Mutations in a nanobody modelled against an actinomycete copper chaperone

The surface covered by the binder, on a copper chaperone from Actinomycetes, comprised a glutamate-rich helix, the edge of a second helix, and neighbouring loops that presented an alanine, an arginine, an aspartate and a glutamine. The binder was a nanobody of 118 residues. All structures and effects on binding described here were predicted by computation, and none was measured.

Target sequence, possibly one domain of the protein: MSGCCSTNNAQKNNNAGAYTVVGMTCGHCVTSVTEEVGEIAGVRDVSVDLASGALTFNSDQPVSRDAVNAAVREAGYQLA

Starting nanobody sequence: QVQLVESGGGLVQAGGSLRLSCVVSGSYSSRYVMGWYRQAPGKQRELVAAINSRDNIHYVDSVKGRFTISKDNAKKTVYLQMNSLKPEDTADYFCNLRDVSGGYEEVWGQGTQVTVSS

The predicted pose of the binder on its target:
Amino acid sequence: MSGCCSTNNAQKNNNAGAYTVVGMTCGHCVTSVTEEVGEIAGVRDVSVDLASGALTFNSDQPVSRDAVNAAVREAGYQLA
Amino acid sequence: QVQLVESGGGLVQAGGSLRLSCVVSGSYSSRYVMGWYRQAPGKQRELVAAINSRDNIHYVDSVKGRFTISKDNAKKTVYLQMNSLKPEDTADYFCNLRDVSGGYEEVWGQGTQVTVSS
């Protein structure tokens, strides 16, 4: 693979996170979680799905579960 | 419409100090992260330090105790004070702003070169 924009395949980066947030019931909840997780150093591209509770992001540095948990709890929710 | 302009890079001997500045123009929200990244030749860009809108600060281990990030809200400027510089700190240093309120937006500066000679 030598091209520039090869794609969304597996090597995006190994600092990506995928978690499940419990307790969200409205769009305001999604916004709060997105903002708190987005303020973690290096974190980018935060996506939160209300229906499933899925929380995903990319990052420029390793992000511990503890850091994600702290951000989610700051927003008022919990990691599964 | 947000633009970032770095300054303060240069050549310095090991053990020396430099202060980088990043001036932000345009409007951004009250929820953000500003940070410094660096990229040495042949290496991936890495985070160095970050400060968010609530003054929470993060440093990578390789610079803890030597670098200090700060901001001046009135001047819309973020600083990186680099002390006890080492040759391995040689890199292009880039300022970054991520506005995390509403829609996620991210802006990069052009970079400023720091060269640490032994």

Residues were numbered sequentially along each chain, without an antibody numbering scheme. In the starting model, the binder's Arg31 (CDR1) and Arg54 (CDR2) formed salt bridges with the target's helical glutamates, while its Val33 and Val100 lay against the helix. The binder's Leu47, Ala50 and His58 covered the target's Ala41, and its framework Tyr37 hydrogen-bonded to the target's Asp60. From CDR3, Arg98 reached the backbone of the target's Val43, and Glu106 paired with the target's Arg44. A script chose the mutations, all in the binder, and each variant was built on and compared with the running best.

The first variant changed histidine 58 to tyrosine and serine 101 to glycine. His58 had rested on the target's Ala41 and Gln61, whereas Ser101, in CDR3, only grazed its Glu35. The pair was predicted to improve binding and became the running best. Both new residues kept the same partners, but the binder's Asn52 gained a hydrogen bond to the backbone of the target's Glu39, and its Val100 and Tyr104 settled against the target's Glu35 and Thr34, respectively. A larger ring may have covered the loop better, or glycine may have let CDR3 approach the helix; the effects were not separated.

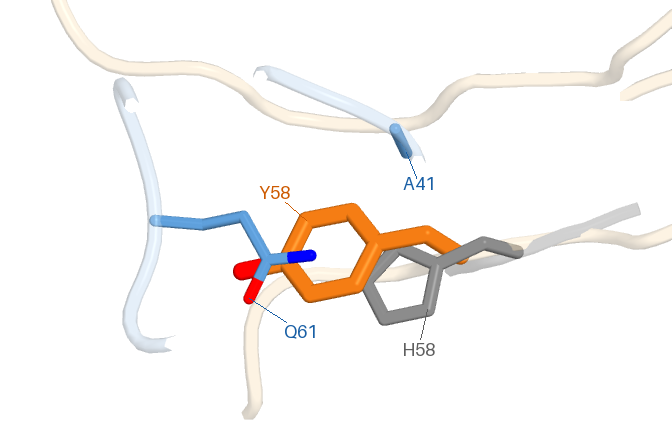
Histidine 58 to tyrosine beside the target's Ala41 and Gln61, with the old side chain gray, the new one orange and target residues blue. Dashes in these pictures mark polar contacts in a single prediction; only those that persist from model to model count as bonds in the text.

Variant 2 combined serine 53 to tyrosine, arginine 54 to leucine and tyrosine 104 to glutamate. Ser53 had hydrogen-bonded to the target's Glu39, Arg54 had paired with its Glu36, Glu39 and Glu74, and Tyr104 had lain on its Thr34. The modelled interaction became much weaker, and the variant was dropped. No reliable binding pose emerged. Removing a positive charge and adding a negative one near an acidic helix was a plausible cause, as was crowding at position 53.

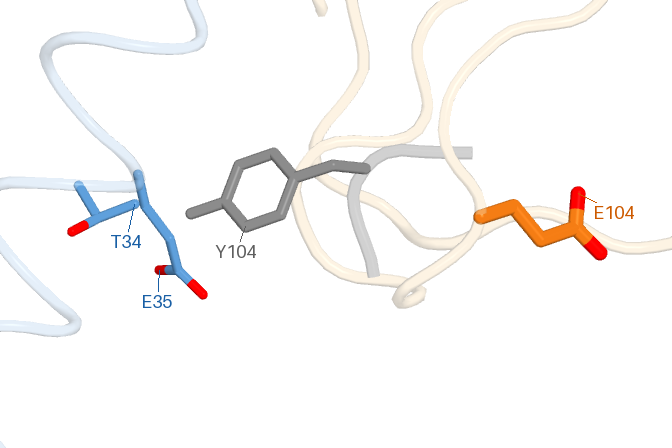
Tyrosine 104 to glutamate, laid onto the earlier design's pose, with the target's Thr34 and Glu35.

In variant 3, tyrosine 28 to phenylalanine accompanied arginine 54 to lysine. Tyr28, in CDR1, had no lasting contact with the target, while Arg54 sat among its glutamates. Predicted binding was essentially unchanged, so the running best stood. Phe28 also made no stable contact, Lys54 paired only with the target's Glu36, and the binder's Tyr104 left the target's Thr34. Keeping the positive charge may have mattered more than keeping each salt bridge.

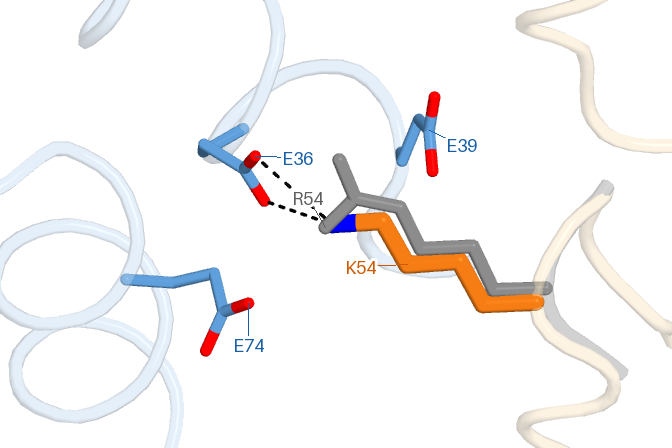
Arginine 54 to lysine, with the target's Glu36, Glu39 and Glu74.

Arginine 54 to lysine was next paired with tyrosine 58 to serine, altering both the partner of the target's glutamates and the ring over its Ala41 and Gln61. This combination was predicted to impair binding and was not kept. Lys54 bridged to the target's Glu36 and Glu74. Ser58 hydrogen-bonded to its Gln61 but no longer covered its Ala41, which the binder's Ala50 now touched. These small side chains probably made a poor substitute for a broad aromatic face.

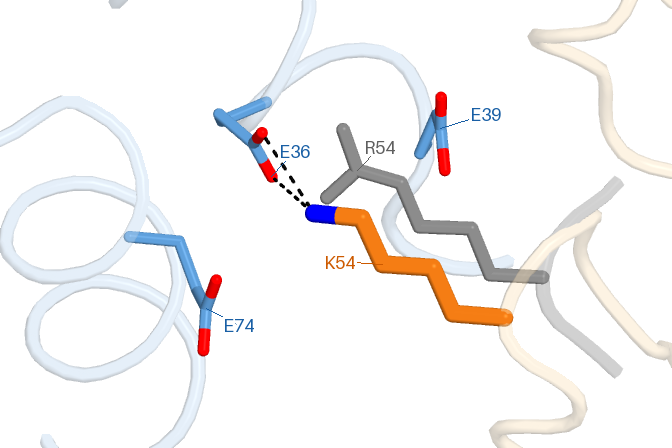
Arginine 54 to lysine in variant 4, near the target's Glu36, Glu39 and Glu74.

Variant 5 carried tyrosine 58 to valine and valine 100 to tyrosine. Tyr58 had covered the target's Ala41 and Gln61, and Val100 had fitted against its Glu35, Gly38 and Glu39. Predicted binding fell sharply, and the variant was discarded. The nanobody could not be placed with confidence. Glycine leaves a shallow patch on a helix that may suit valine better than a bulky ring, although the loss of Tyr58 could equally have been responsible.

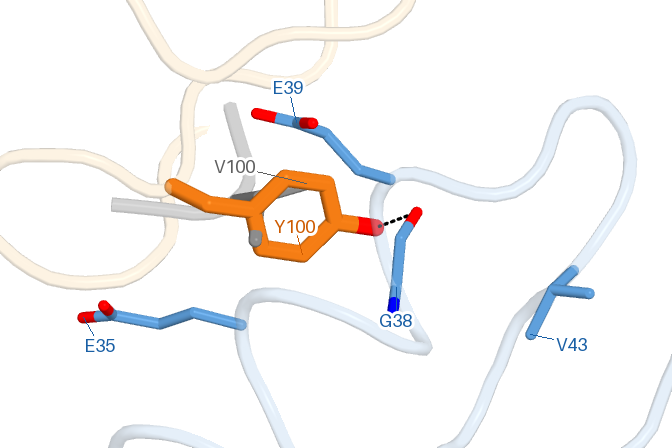
Valine 100 to tyrosine, with the target's Glu35, Gly38, Glu39 and Val43.

Variant 6 joined arginine 31 to leucine with tyrosine 58 to valine. Arg31 had formed salt bridges with the target's Glu35, Glu36 and Glu39, and Tyr58 had lain over its Ala41 and Gln61. The modelled interaction was far weaker, leaving the running best in place. Again there was no dependable pose. Leucine cannot pair with carboxylates, but because variants 5 and 6 shared Val58, the loss could not be assigned to position 31.

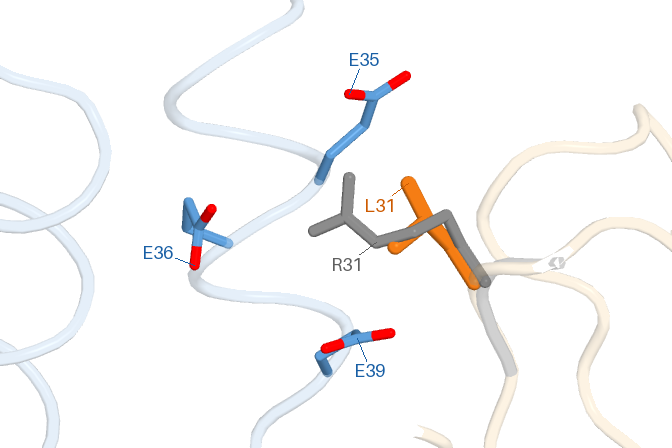
Arginine 31 to leucine, with the target's Glu35, Glu36 and Glu39.

Variant 7 tested arginine 54 to lysine alone, at the residue that bridged the target's Glu36, Glu39 and Glu74. It made no appreciable difference to predicted binding and was not adopted. Lys54 retained Glu36 and Glu74 but lost Glu39. Either basic residue therefore seemed adequate, which pointed to Ser58 as the likely liability in variant 4.

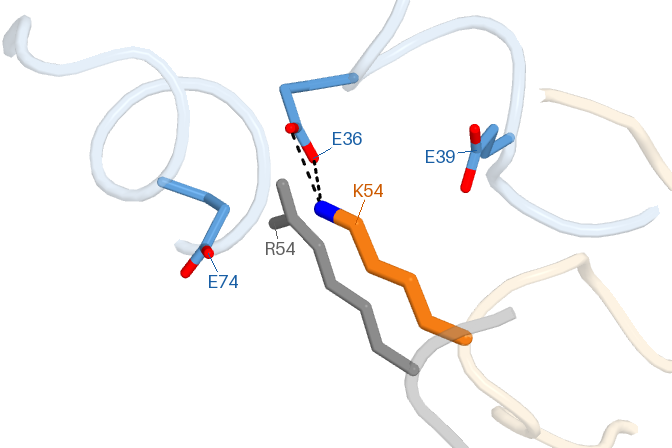
Arginine 54 to lysine as a single mutation, with the target's Glu36, Glu39 and Glu74.

Arginine 31 to tyrosine and glycine 101 to methionine made up variant 8. Arg31 had engaged the target's Glu35, Glu36 and Glu39, while Gly101 only brushed its Glu35. Together the mutations were predicted to impair binding, and neither was retained. Tyr31 lay against the target's Glu35 and Glu39, Met101 leaned on its Glu35, and the backbone of the binder's Tyr32 hydrogen-bonded to its Glu39. The added packing apparently did not repay the lost salt bridges, though methionine may have carried its own cost.

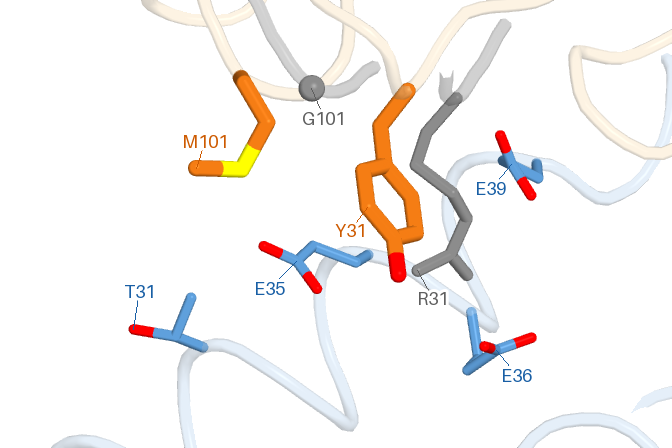
Arginine 31 to tyrosine and glycine 101 to methionine, with the target's Thr31, Glu35, Glu36 and Glu39.

Variant 9 changed serine 30 to threonine, at a CDR1 position with no persistent target contact. The modelled interaction stayed about as strong, and serine was kept. Thr30 likewise found no partner, so its extra methyl group presumably had little to act on.

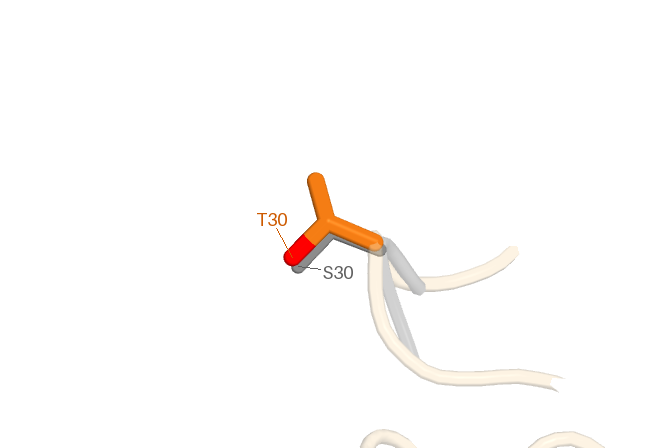
Serine 30 to threonine, with no target residue close enough to be drawn.

Variant 10 brought together methionine 34 to leucine, arginine 54 to lysine and glycine 103 to tyrosine. Neither Met34 (CDR1) nor Gly103 (CDR3) had touched the target consistently, whereas Arg54 paired with its Glu36, Glu39 and Glu74. The modelled interaction grew stronger, and all three mutations passed into the new running best. Leu34 and Tyr103 made no stable contact, and Lys54 bridged only to the target's Glu36, so the contacts did not explain the gain. Since lysine alone had been neutral, an indirect effect of the other mutations on loop shape was possible.

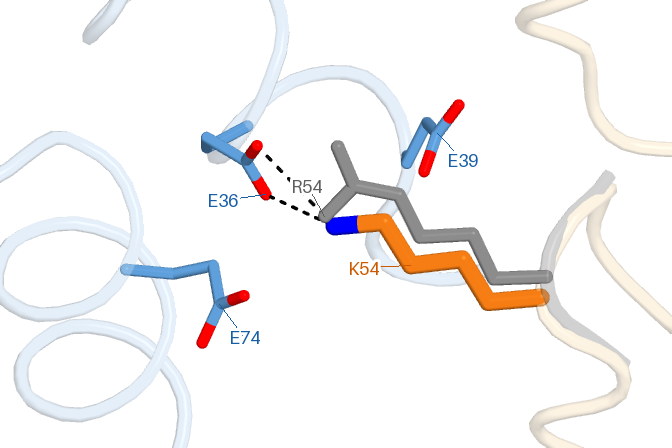
Arginine 54 to lysine in variant 10, with the target's Glu36, Glu39 and Glu74.

Variant 11 comprised tyrosine 58 to histidine, glycine 101 to threonine and tyrosine 104 to phenylalanine. Tyr58 had rested on the target's Ala41 and Gln61, Gly101 had skimmed its Glu35, and Tyr104 by then had no regular partner. Binding was predicted to weaken, and the variant was set aside. His58 kept the packing and added a hydrogen bond to the target's Gln61, Thr101 and Phe104 gained nothing, and the binder's Arg31 no longer packed against the target's Glu39. The result was consistent with a preference for Tyr58, Gly101 or both, the pair introduced in variant 1.

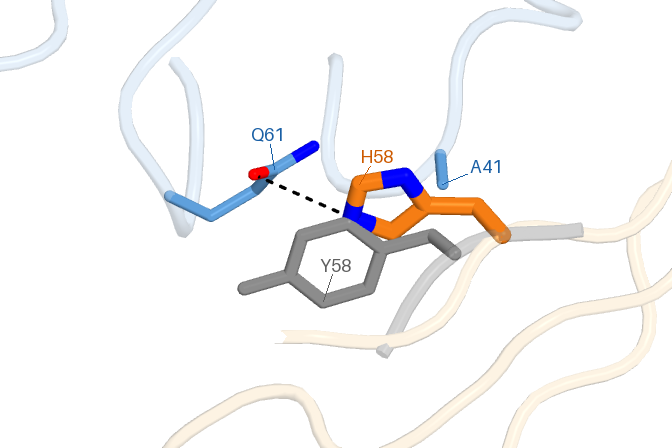
Tyrosine 58 to histidine, with the target's Ala41 and Gln61.

In variant 12, tyrosine 58 to histidine came with glutamate 106 to aspartate. Tyr58 had covered the target's Ala41 and Gln61, and Glu106 had formed a salt bridge with its Arg44. A large loss of binding was predicted, and the running best was retained. His58 behaved as in variant 11, but Asp106 scarcely reached Arg44. Aspartate has the same charge on a chain one carbon shorter, so insufficient reach was the likely explanation, with a possible contribution from histidine.

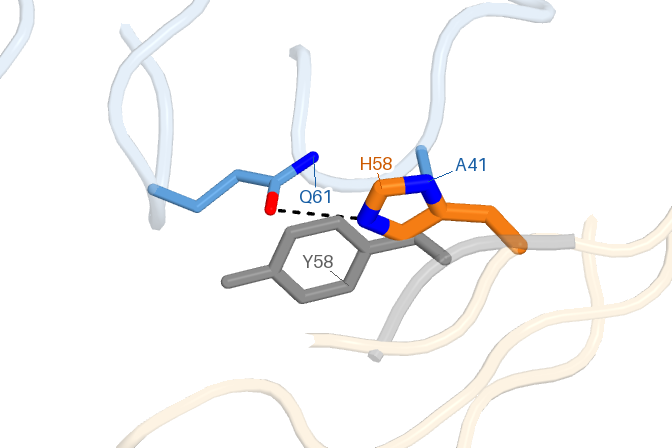
Tyrosine 58 to histidine in variant 12, beside the target's Ala41 and Gln61.

Variant 13 changed asparagine 56 to arginine, at a CDR2 position lacking any stable target contact. Predicted binding remained level, and the mutation was not carried forward. Arg56 found no partner either, suggesting that extra positive charge was not useful at just any position.

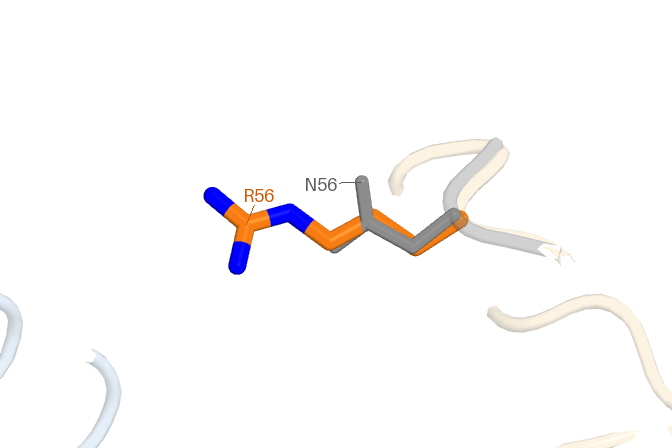
Asparagine 56 to arginine, with no target residue near enough to be shown.

Arginine 98 to serine was the only mutation in variant 14. Arg98 had hydrogen-bonded to the backbone of the target's Gly38 and Val43, while lying near the like-charged Arg44. The change was predicted to impair binding severely and was rejected. Ser98 had no lasting contact with the target. The long arginine, able to donate hydrogen bonds to backbone carbonyls where the helix ends, appeared to be worth much more than any repulsion it incurred.

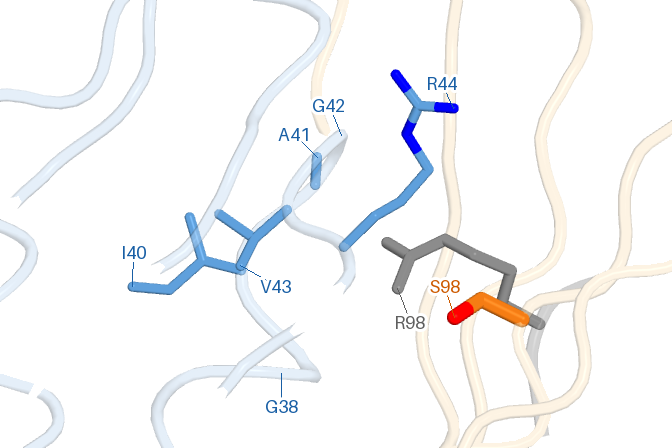
Arginine 98 to serine, with the target's Gly38, Ile40, Ala41, Gly42, Val43 and Arg44.

Variant 15 changed tyrosine 32 to arginine, at a CDR1 residue that only grazed the target's Glu39. The modelled interaction strengthened, making this the running best. Arg32 was also only marginally in contact with Glu39, but the backbone of the binder's Ser53 gained a hydrogen bond to that glutamate. Longer-range attraction to the acidic helix, or a small adjustment of the loops, may have accounted for the gain.

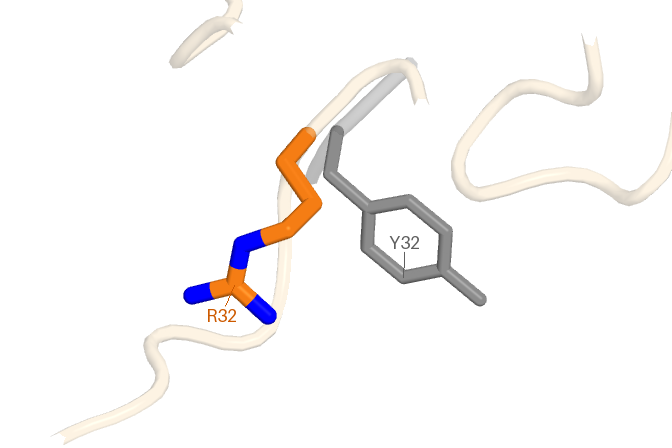
Tyrosine 32 to arginine, with no target residue close enough to be drawn.

Variant 16 changed glutamate 106 to glutamine, at the salt-bridge partner of the target's Arg44. Predicted binding dropped steeply, and glutamate was kept. Gln106 made no steady contact, although the binder's Arg31 gained packing against the target's Glu35. Glutamine preserved length without charge, and aspartate had preserved charge without length, so the position seemed to need both.

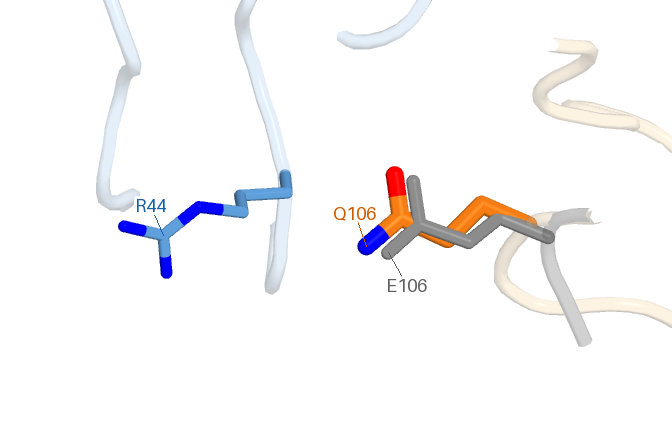
Glutamate 106 to glutamine, with the target's Arg44.

The best design overall was variant 15, which was predicted to bind far better than the starting nanobody. It differed from the start by Arg32, Leu34, Lys54, Tyr58, Gly101 and Tyr103. In its confidently modelled interface, Lys54 paired with the target's Glu36 and Glu74, and Tyr103 hydrogen-bonded to the target's Glu35, a contact not seen when it was introduced.

Final nanobody sequence: QVQLVESGGGLVQAGGSLRLSCVVSGSYSSRRVLGWYRQAPGKQRELVAAINSKDNIYYVDSVKGRFTISKDNAKKTVYLQMNSLKPEDTADYFCNLRDVGGYYEEVWGQGTQVTVSS

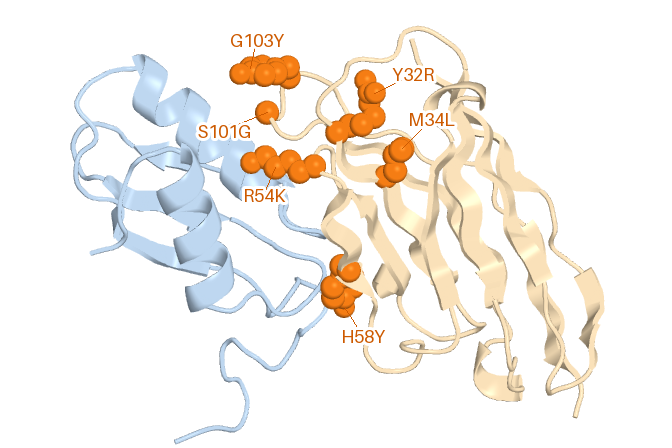
The whole final complex, with the target pale blue, the binder pale orange and the side chains that differ from the start as orange spheres.

The predictions favored a binder that met the target's helical glutamates with well-placed positive charge: arginine at 31, arginine or lysine at 54, and arginine close by at 32. The clearest requirements were Arg98, to reach the target's backbone around Val43, and Glu106, with the length and charge to pair with its Arg44. Tyrosine was preferred at 58, over the target's Ala41 and Gln61, along with compact Val100 and Gly101 by the helix, although these were changed only in combinations. The binder's Val33, Tyr37, Leu47 and Asn52 also lined the interface but were never varied. The predictions argued against uncharged replacements for the salt-bridging residues, shorter side chains at 58, 98 or 106, and, less certainly, bulk at 53, 100 or 101 or an acid at 104.